# Design review: a minibinder for the core-binding domain of XerC

The target is the core-binding domain of the tyrosine recombinase XerC from Rickettsia bellii: TQIQELIIKWQKYLSLQKNYSNHTLISYNNDLKHFLEFMNYYNSDIVTMDYIKAADIRLMRSWLAKRKCDNFVTSSIARGLSAIKNFYKFLE

The starting binder has 90 residues: DEDEDEDEDDAPSQGLEPAALHRRARRMFRLFFQEIIRQAGEYLLAEKRAAGEKISNEELAEEVARRYADVFDPSSLERAVKKLREYLAQ

Modelled complex:
């Protein structure tokens, strides 16, 4: 699908950034997958480019609240946020 | 963190275009990075107090910066740590 192709392209983009450890690359990939699964839940629909473009502060607050409810520690949440930021930078 | 800085005035079309999407995302992430770093600072301060140790605001900010150096890009980290210093000074 369009989203699956985008994820593959993003994963290639990540692998070209040689400053990242293998742990960071794995963590970023898992964090993006979790974020997209969260968007499916939040929107009650399979994620689309329109949903990704429509993401706003309310969605991000809900994502953060979900991470805290799942007992992720602050550093893990920050790493997840960095992964999501990286993904949106890639999208431009 | 309220005000949305200057971006609040500019959040009109709301990211249907790639550049507008990127600007909105940068603002959201900047605010959340600041909150995460503030929480990290408070956690470290509590840890030092529990150990009976003293730490200056500058030492606290520098230690948080070191702990998150591999998590954030340098500019995002530097901005968030600046906000932590401002928070600690009040």
């Amino acid at each position: 699908t369009q989203i699956q192709e985008l994820i593959i392209k993003w994963q290639k983009y990540l692998s070209l950034q040689k400053n990242y450890s293998n742990h960071t690359l794995i963590s970023y990939n898992n964090d993006l997958k979790h974020f997209l699964e969260f968007m499916n839940y939040y929107n009650s629909d399979i994620v689309t480019m329109d949903y990704i473009k429509a993401a706003d502060i309310r969605l991000m607050r809900s994502w953060l609240a979900k991470r805290k409810c799942d007992n992720f520690v602050t550093s893990s949440i920050a790493r997840g946020l960095s992964a999501i930021k990286n993904f949106y930078k890639f999208l431009e | 963190d309220e005000d949305e800085d200057e971006d609040e005035d500019d959040a009109p079309s709301q990211g249907l275009e790639p550049a507008a999407l990127h600007r909105r995302a940068r603002r959201m992430f900047r605010l959340f990075f600041q909150e995460i770093i503030r929480q990290a600072g408070e956690y470290l301060l509590a840890e030092k107090r529990a150990a009976g140790e003293k730490i200056s605001n500058e030492e606290l900010a520098e230690e948080v910066a070191r702990r998150y150096a591999d998590v954030f890009d340098p500019s995002s980290l530097e901005r968030a740590v600046k906000k932590l210093r401002e928070y600690l000074a009040q």

The site on the target is mostly helical. Ile57, Met60, Leu64, Ala78, Leu81 and Tyr88 offer nonpolar surface, interspersed with the basic side chains of Lys53, Arg61, Lys85 and Lys89. Phe90, Leu91 and Glu92 end the chain shown.

All structures and outcomes here are computed predictions, and none has been tested in an experiment. Each step edits the baseline, meaning the best binder so far. The first baseline is the starting design, which has no reliable placement on the target.

1. L21M leaves predicted binding about the same. Leucine and methionine are similar nonpolar residues, and with neither at this position in its first helix does the binder settle on the target. There are no dependable contacts to compare, and the edit is dropped.

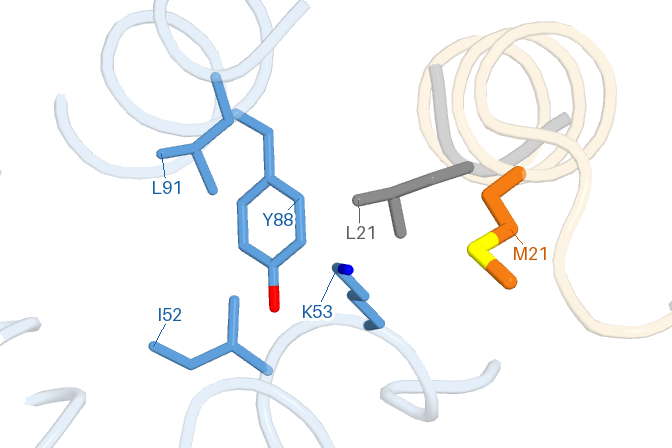
L21M, with the old side chain in gray, the new one in orange, and target Ile52, Lys53, Tyr88 and Leu91 in blue. Dashes in these pictures mark polar contacts in a single prediction; the text follows the consensus of the predictions, so the two can differ.

2. F72S comes out level with the baseline in the prediction. A binder loop trades an aromatic ring for a small polar group, but the binder's placement remains uncertain. Phe72 stays.

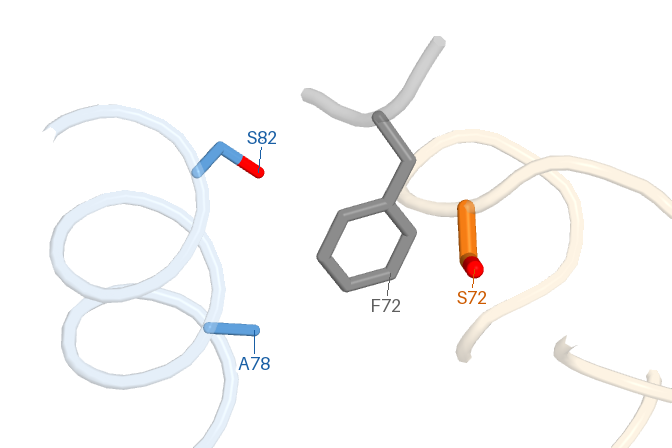
F72S, shown with target Ala78 and Ser82.

3. With F32L, predicted binding is far stronger. The binder now takes a defined position, with Leu32 of its first helix resting against target Met60, Arg61, Leu64 and Leu81. Both side chains are hydrophobic, so the likely difference is shape: leucine may fit a patch that accommodates a rigid ring poorly. This design becomes the baseline.

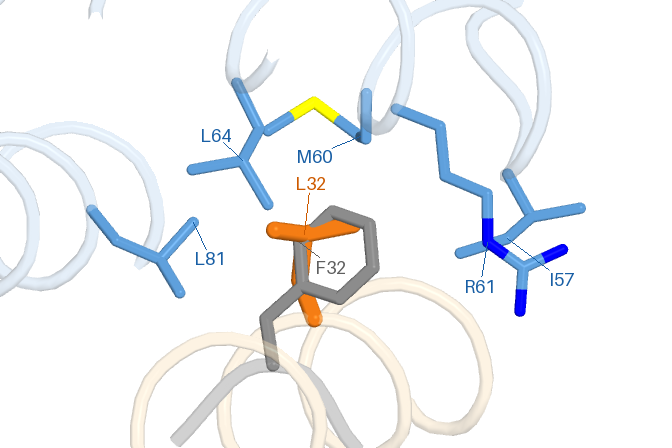
F32L among target Ile57, Met60, Arg61, Leu64 and Leu81.

4. R24E+A40R has a large negative predicted effect. In the baseline's first helix, Arg24 hydrogen-bonds to the backbone of target Lys53, and Ala40 only grazes target Thr74. After the edits, the binder can no longer be placed reliably. Glutamate cannot donate that hydrogen bond and may be repelled by target Asp56, while arginine at position 40 may crowd the interface. Either edit could be responsible, and neither is kept.

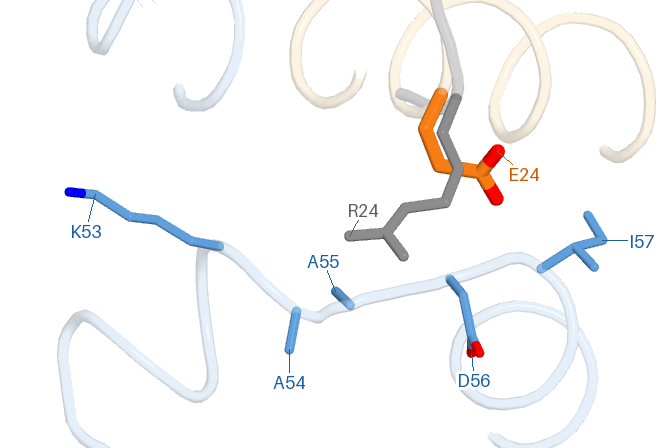
R24E beside the target stretch from Lys53 to Ile57.

5. E17L comes out ahead in the prediction. Glu17, in the loop before the binder's first helix, has no lasting contact with the target. Leu17 lies against target Lys53, Leu91 and Glu92, and its backbone hydrogen-bonds to that of Leu91. Its neighbors engage too: binder Leu16 meets target Leu6 and also pairs with the Leu91 backbone, while binder Pro18 meets target Lys53. The leucine appears to anchor the loop so that the two backbones can pair. The edit is carried forward.

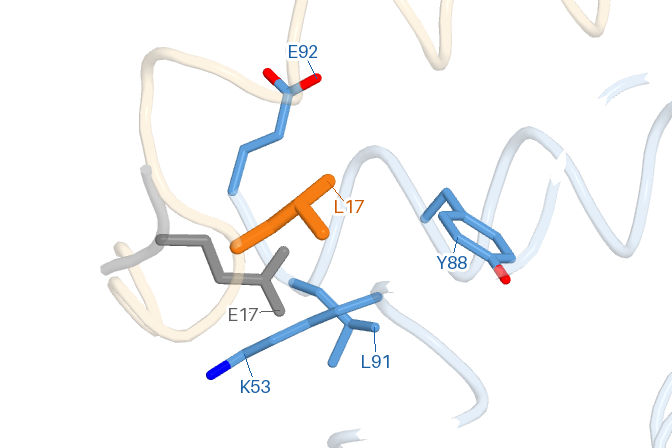
E17L, with the old binder laid onto the new pose, near target Lys53, Tyr88, Leu91 and Glu92.

6. The predicted effect of L16F is neutral. This binder loop residue keeps its contact with target Leu6 and its backbone bond to Leu91, while its other packing shifts from target Met49 to Leu91. The ring seems to exchange one nonpolar contact for another, and the baseline keeps Leu16.

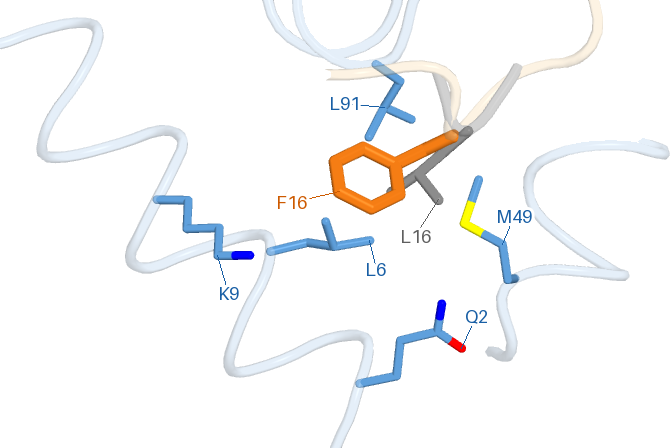
L16F with target Gln2, Leu6, Lys9, Met49 and Leu91.

7. A25H makes predicted binding stronger. Ala25, on the binder's first helix, scarcely reaches target Tyr88. His25 packs against both Tyr88 and Lys53 of the target and hydrogen-bonds to the Lys53 backbone, and binder Met28 gains a contact with target Ala55. Histidine plausibly fills space that alanine leaves empty while giving the backbone a polar partner. It joins the baseline.

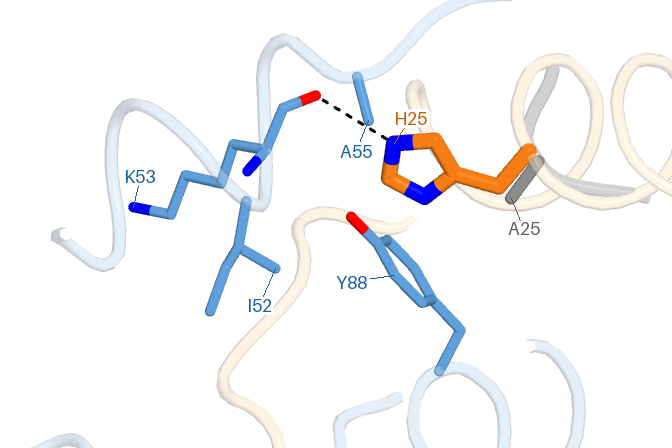
A25H beside target Ile52, Lys53, Ala55 and Tyr88.

8. F29Y+F72D makes little difference to the prediction. In the binder's first helix, Phe29 touches target Leu81, Ile84, Lys85 and Tyr88, whereas Tyr29 retains only Lys85 and Tyr88. At binder loop position 72, packing against target Leu81, Ser82 and Lys85 gives way to a salt bridge with Lys85. The charge pair may offset the lost packing, although the edits are not tested separately. The baseline stands.

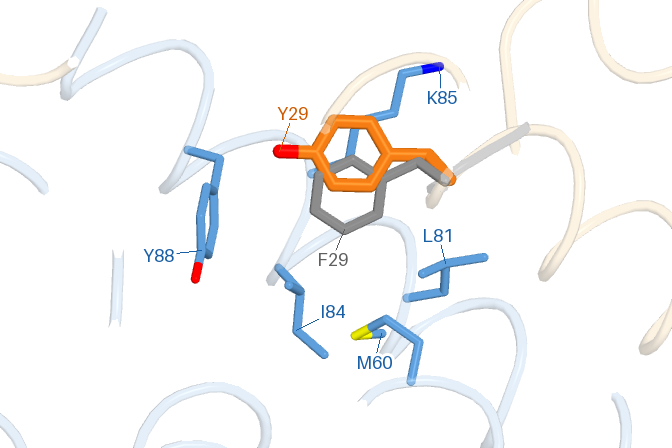
F29Y with target Met60, Leu81, Ile84, Lys85 and Tyr88.

9. S13M comes out neither ahead nor behind in the prediction. Ser13, in the binder's leading loop, hydrogen-bonds to the backbone of target Glu92, and Met13 leans on that residue instead. This looks like an even trade at the edge of the site, and it is not adopted.

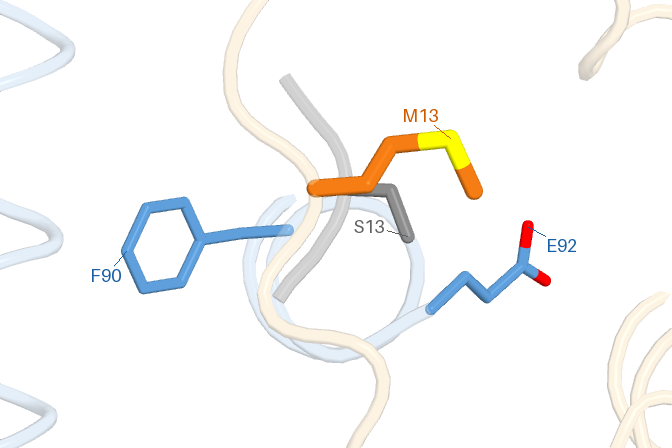
S13M near target Phe90 and Glu92.

10. With F29L+I36V, predicted binding is essentially unchanged. Both edits shrink nonpolar side chains on the binder's first helix. Leu29 keeps target Lys85 and picks up Met60, but loses Leu81, Ile84 and Tyr88. Val36 keeps target Leu64 and Ala78, but loses Ile77 and Leu81. The binder's leading loop also sheds contacts, including the backbone bond from its Gln14 to target Glu92. The contacts do not explain why these losses cost so little. Neither edit is kept.

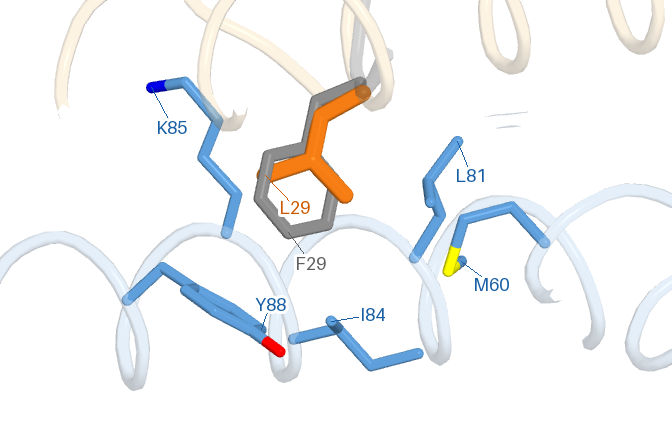
F29L with target Met60, Leu81, Ile84, Lys85 and Tyr88.

11. The predicted effect of F33H+Y43E is positive. On the binder's first helix, His33 keeps the contact that Phe33 makes with target Leu81 and adds Lys85. Further along, Tyr43 only brushes target Lys68 and Thr74, whereas Glu43 hydrogen-bonds to Thr74. Nearby packing shifts: binder Glu35 gains target Arg61, binder Leu32 loses target Arg61 and Trp63, and binder Ile36 loses target Leu64. Polar side chains may suit these lysine-bordered positions better than large aromatics, but the gain cannot be assigned to either edit alone. Both enter the baseline.

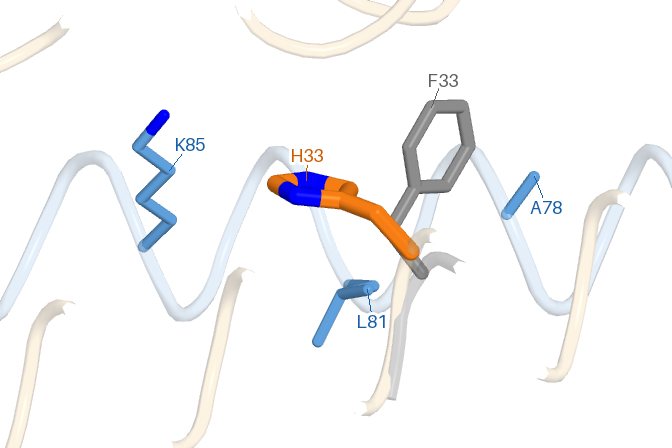
F33H beside target Ala78, Leu81 and Lys85.

12. L17F+D73Y comes out behind in the prediction. Both edits lie in binder loops. Phe17 keeps the leucine's packing partners and adds target Tyr88, but loses the backbone bond to target Leu91. Tyr73 replaces a salt bridge to target Lys85 with packing on that lysine and a hydrogen bond to target Asn86. Elsewhere, binder Tyr68 gains target Thr74, while binder Pro18 and Phe72 lose target Lys53 and Leu81, respectively. The lost backbone bond, the lost charge pair or both probably outweigh the new contacts. The edits are dropped.

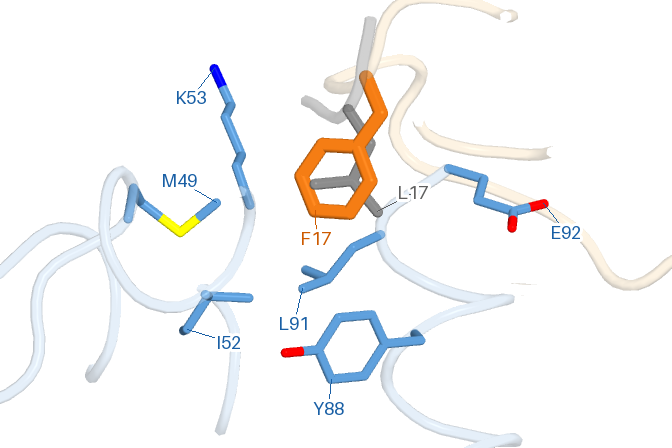
L17F among target Met49, Ile52, Lys53, Tyr88, Leu91 and Glu92.

13. L32M has no appreciable predicted effect. Binder Met32 keeps target Met60, Leu64 and Leu81 and extends to Ile57, Arg61 and Trp63. Meanwhile, binder Met28 loses target Ile57 and Tyr88, and binder Glu35 shifts its packing from target Arg61 to Leu64. The flexible side chain appears to fit, but its extra reach may come at its neighbors' expense. The baseline retains Leu32.

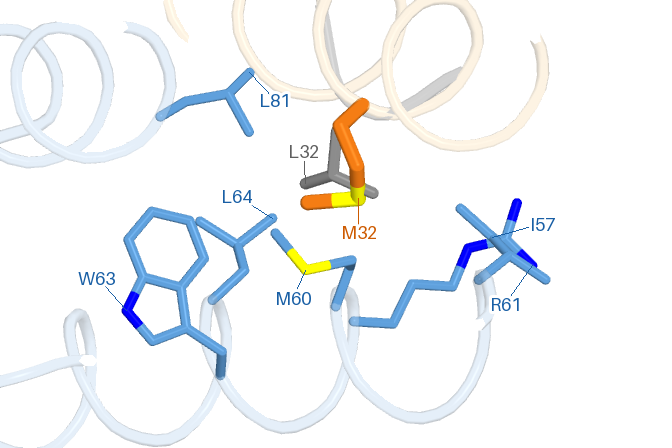
L32M among target Ile57, Met60, Arg61, Trp63, Leu64 and Leu81.

14. R24Y roughly ties with the baseline in the prediction. Binder Arg24 bonds to the target backbone at Lys53, whereas Tyr24 bonds to it at Ile57 and rests on target Asp56. Binder Leu32 and Ile36 gain some packing, but Met28 loses some, and binder Asp7 loses its salt bridge to target Lys85. One hydrogen bond to this stretch of backbone can apparently stand in for another. Arg24 remains.

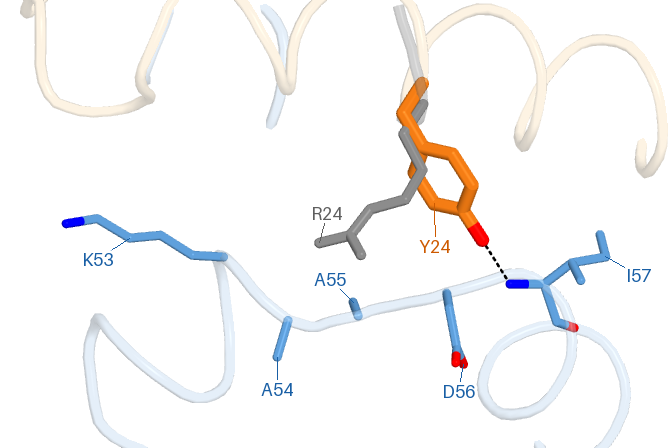
R24Y beside the target stretch from Lys53 to Ile57.

15. Predicted binding holds steady with D7W+E8F. In the binder's acidic tail, Trp7 gives up the salt bridge to target Lys85 and hardly touches it, while Phe8 packs against target Lys89, which Glu8 only skims. The changes may cancel, or the tail may contribute little. Neither is carried forward.

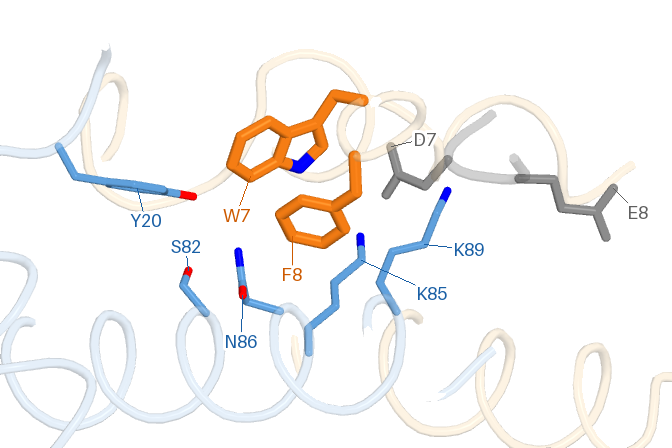
D7W+E8F, with the old binder laid onto the new pose, near target Tyr20, Ser82, Lys85, Asn86 and Lys89.

16. I36V, now on its own, is neutral in the prediction. The shorter side chain on the binder's first helix keeps target Ala78 but no longer reaches Leu81. Binder Met28 loses target Ile57 and Tyr88, and binder Tyr68 gains target Thr74. As in step 10, isoleucine's extra carbon seems dispensable, but the baseline does not change.

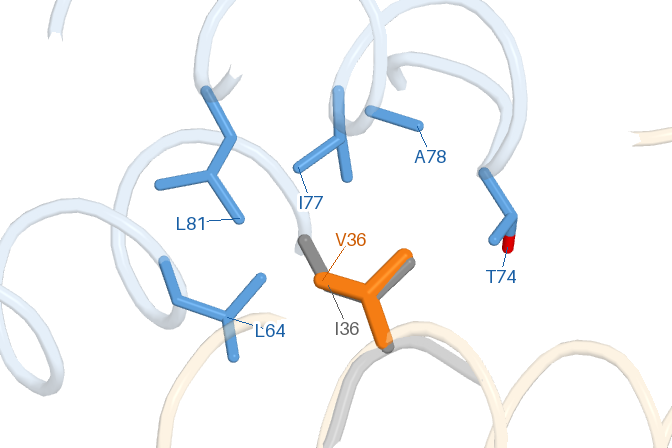
I36V with target Leu64, Thr74, Ile77, Ala78 and Leu81.

The best design is the baseline from step 11, carrying E17L+A25H+F32L+F33H+Y43E. It comes out far ahead of the start in the prediction, and its interface is modelled with confidence.

Its sequence is: DEDEDEDEDDAPSQGLLPAALHRRHRRMFRLLHQEIIRQAGEELLAEKRAAGEKISNEELAEEVARRYADVFDPSSLERAVKKLREYLAQ

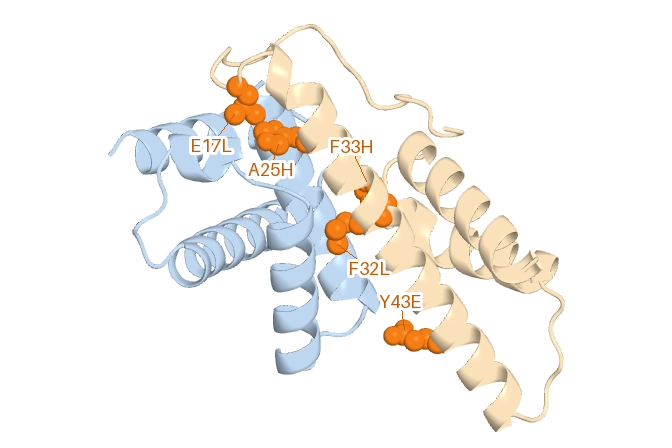
The whole final complex, with the target in pale blue, the binder in pale orange and the side chains that differ from the start as orange spheres.

Against this target, the predictions favor a helix that covers the nonpolar surface, here through binder Met28, Phe29, Leu32 and Ile36. Position 32 shows the largest gain and calls for leucine or methionine, rather than phenylalanine, against target Met60, Leu64 and Leu81. Binder positions 29 and 36 tolerate smaller nonpolar residues.

They also favor hydrogen bonds to the target's backbone. Leucine at binder position 17 appears to hold the loop against target Leu91, and histidine at 25 combines packing with a bond to target Lys53. Position 24 accepts arginine or tyrosine, both hydrogen-bond donors. Polar residues suit the borders of the site: binder His33 and Glu43 are favored as a pair, while binder Glu35 and Asp73 form salt bridges with target Arg61 and Lys85, respectively.

The combinations the predictions argue against are R24E+A40R and L17F+D73Y. Each adds bulk and gives up a hydrogen bond to the target's backbone, though the responsible edit is not isolated in either. Larger nonpolar side chains at binder positions 7, 8, 13 and 16 bring no predicted benefit.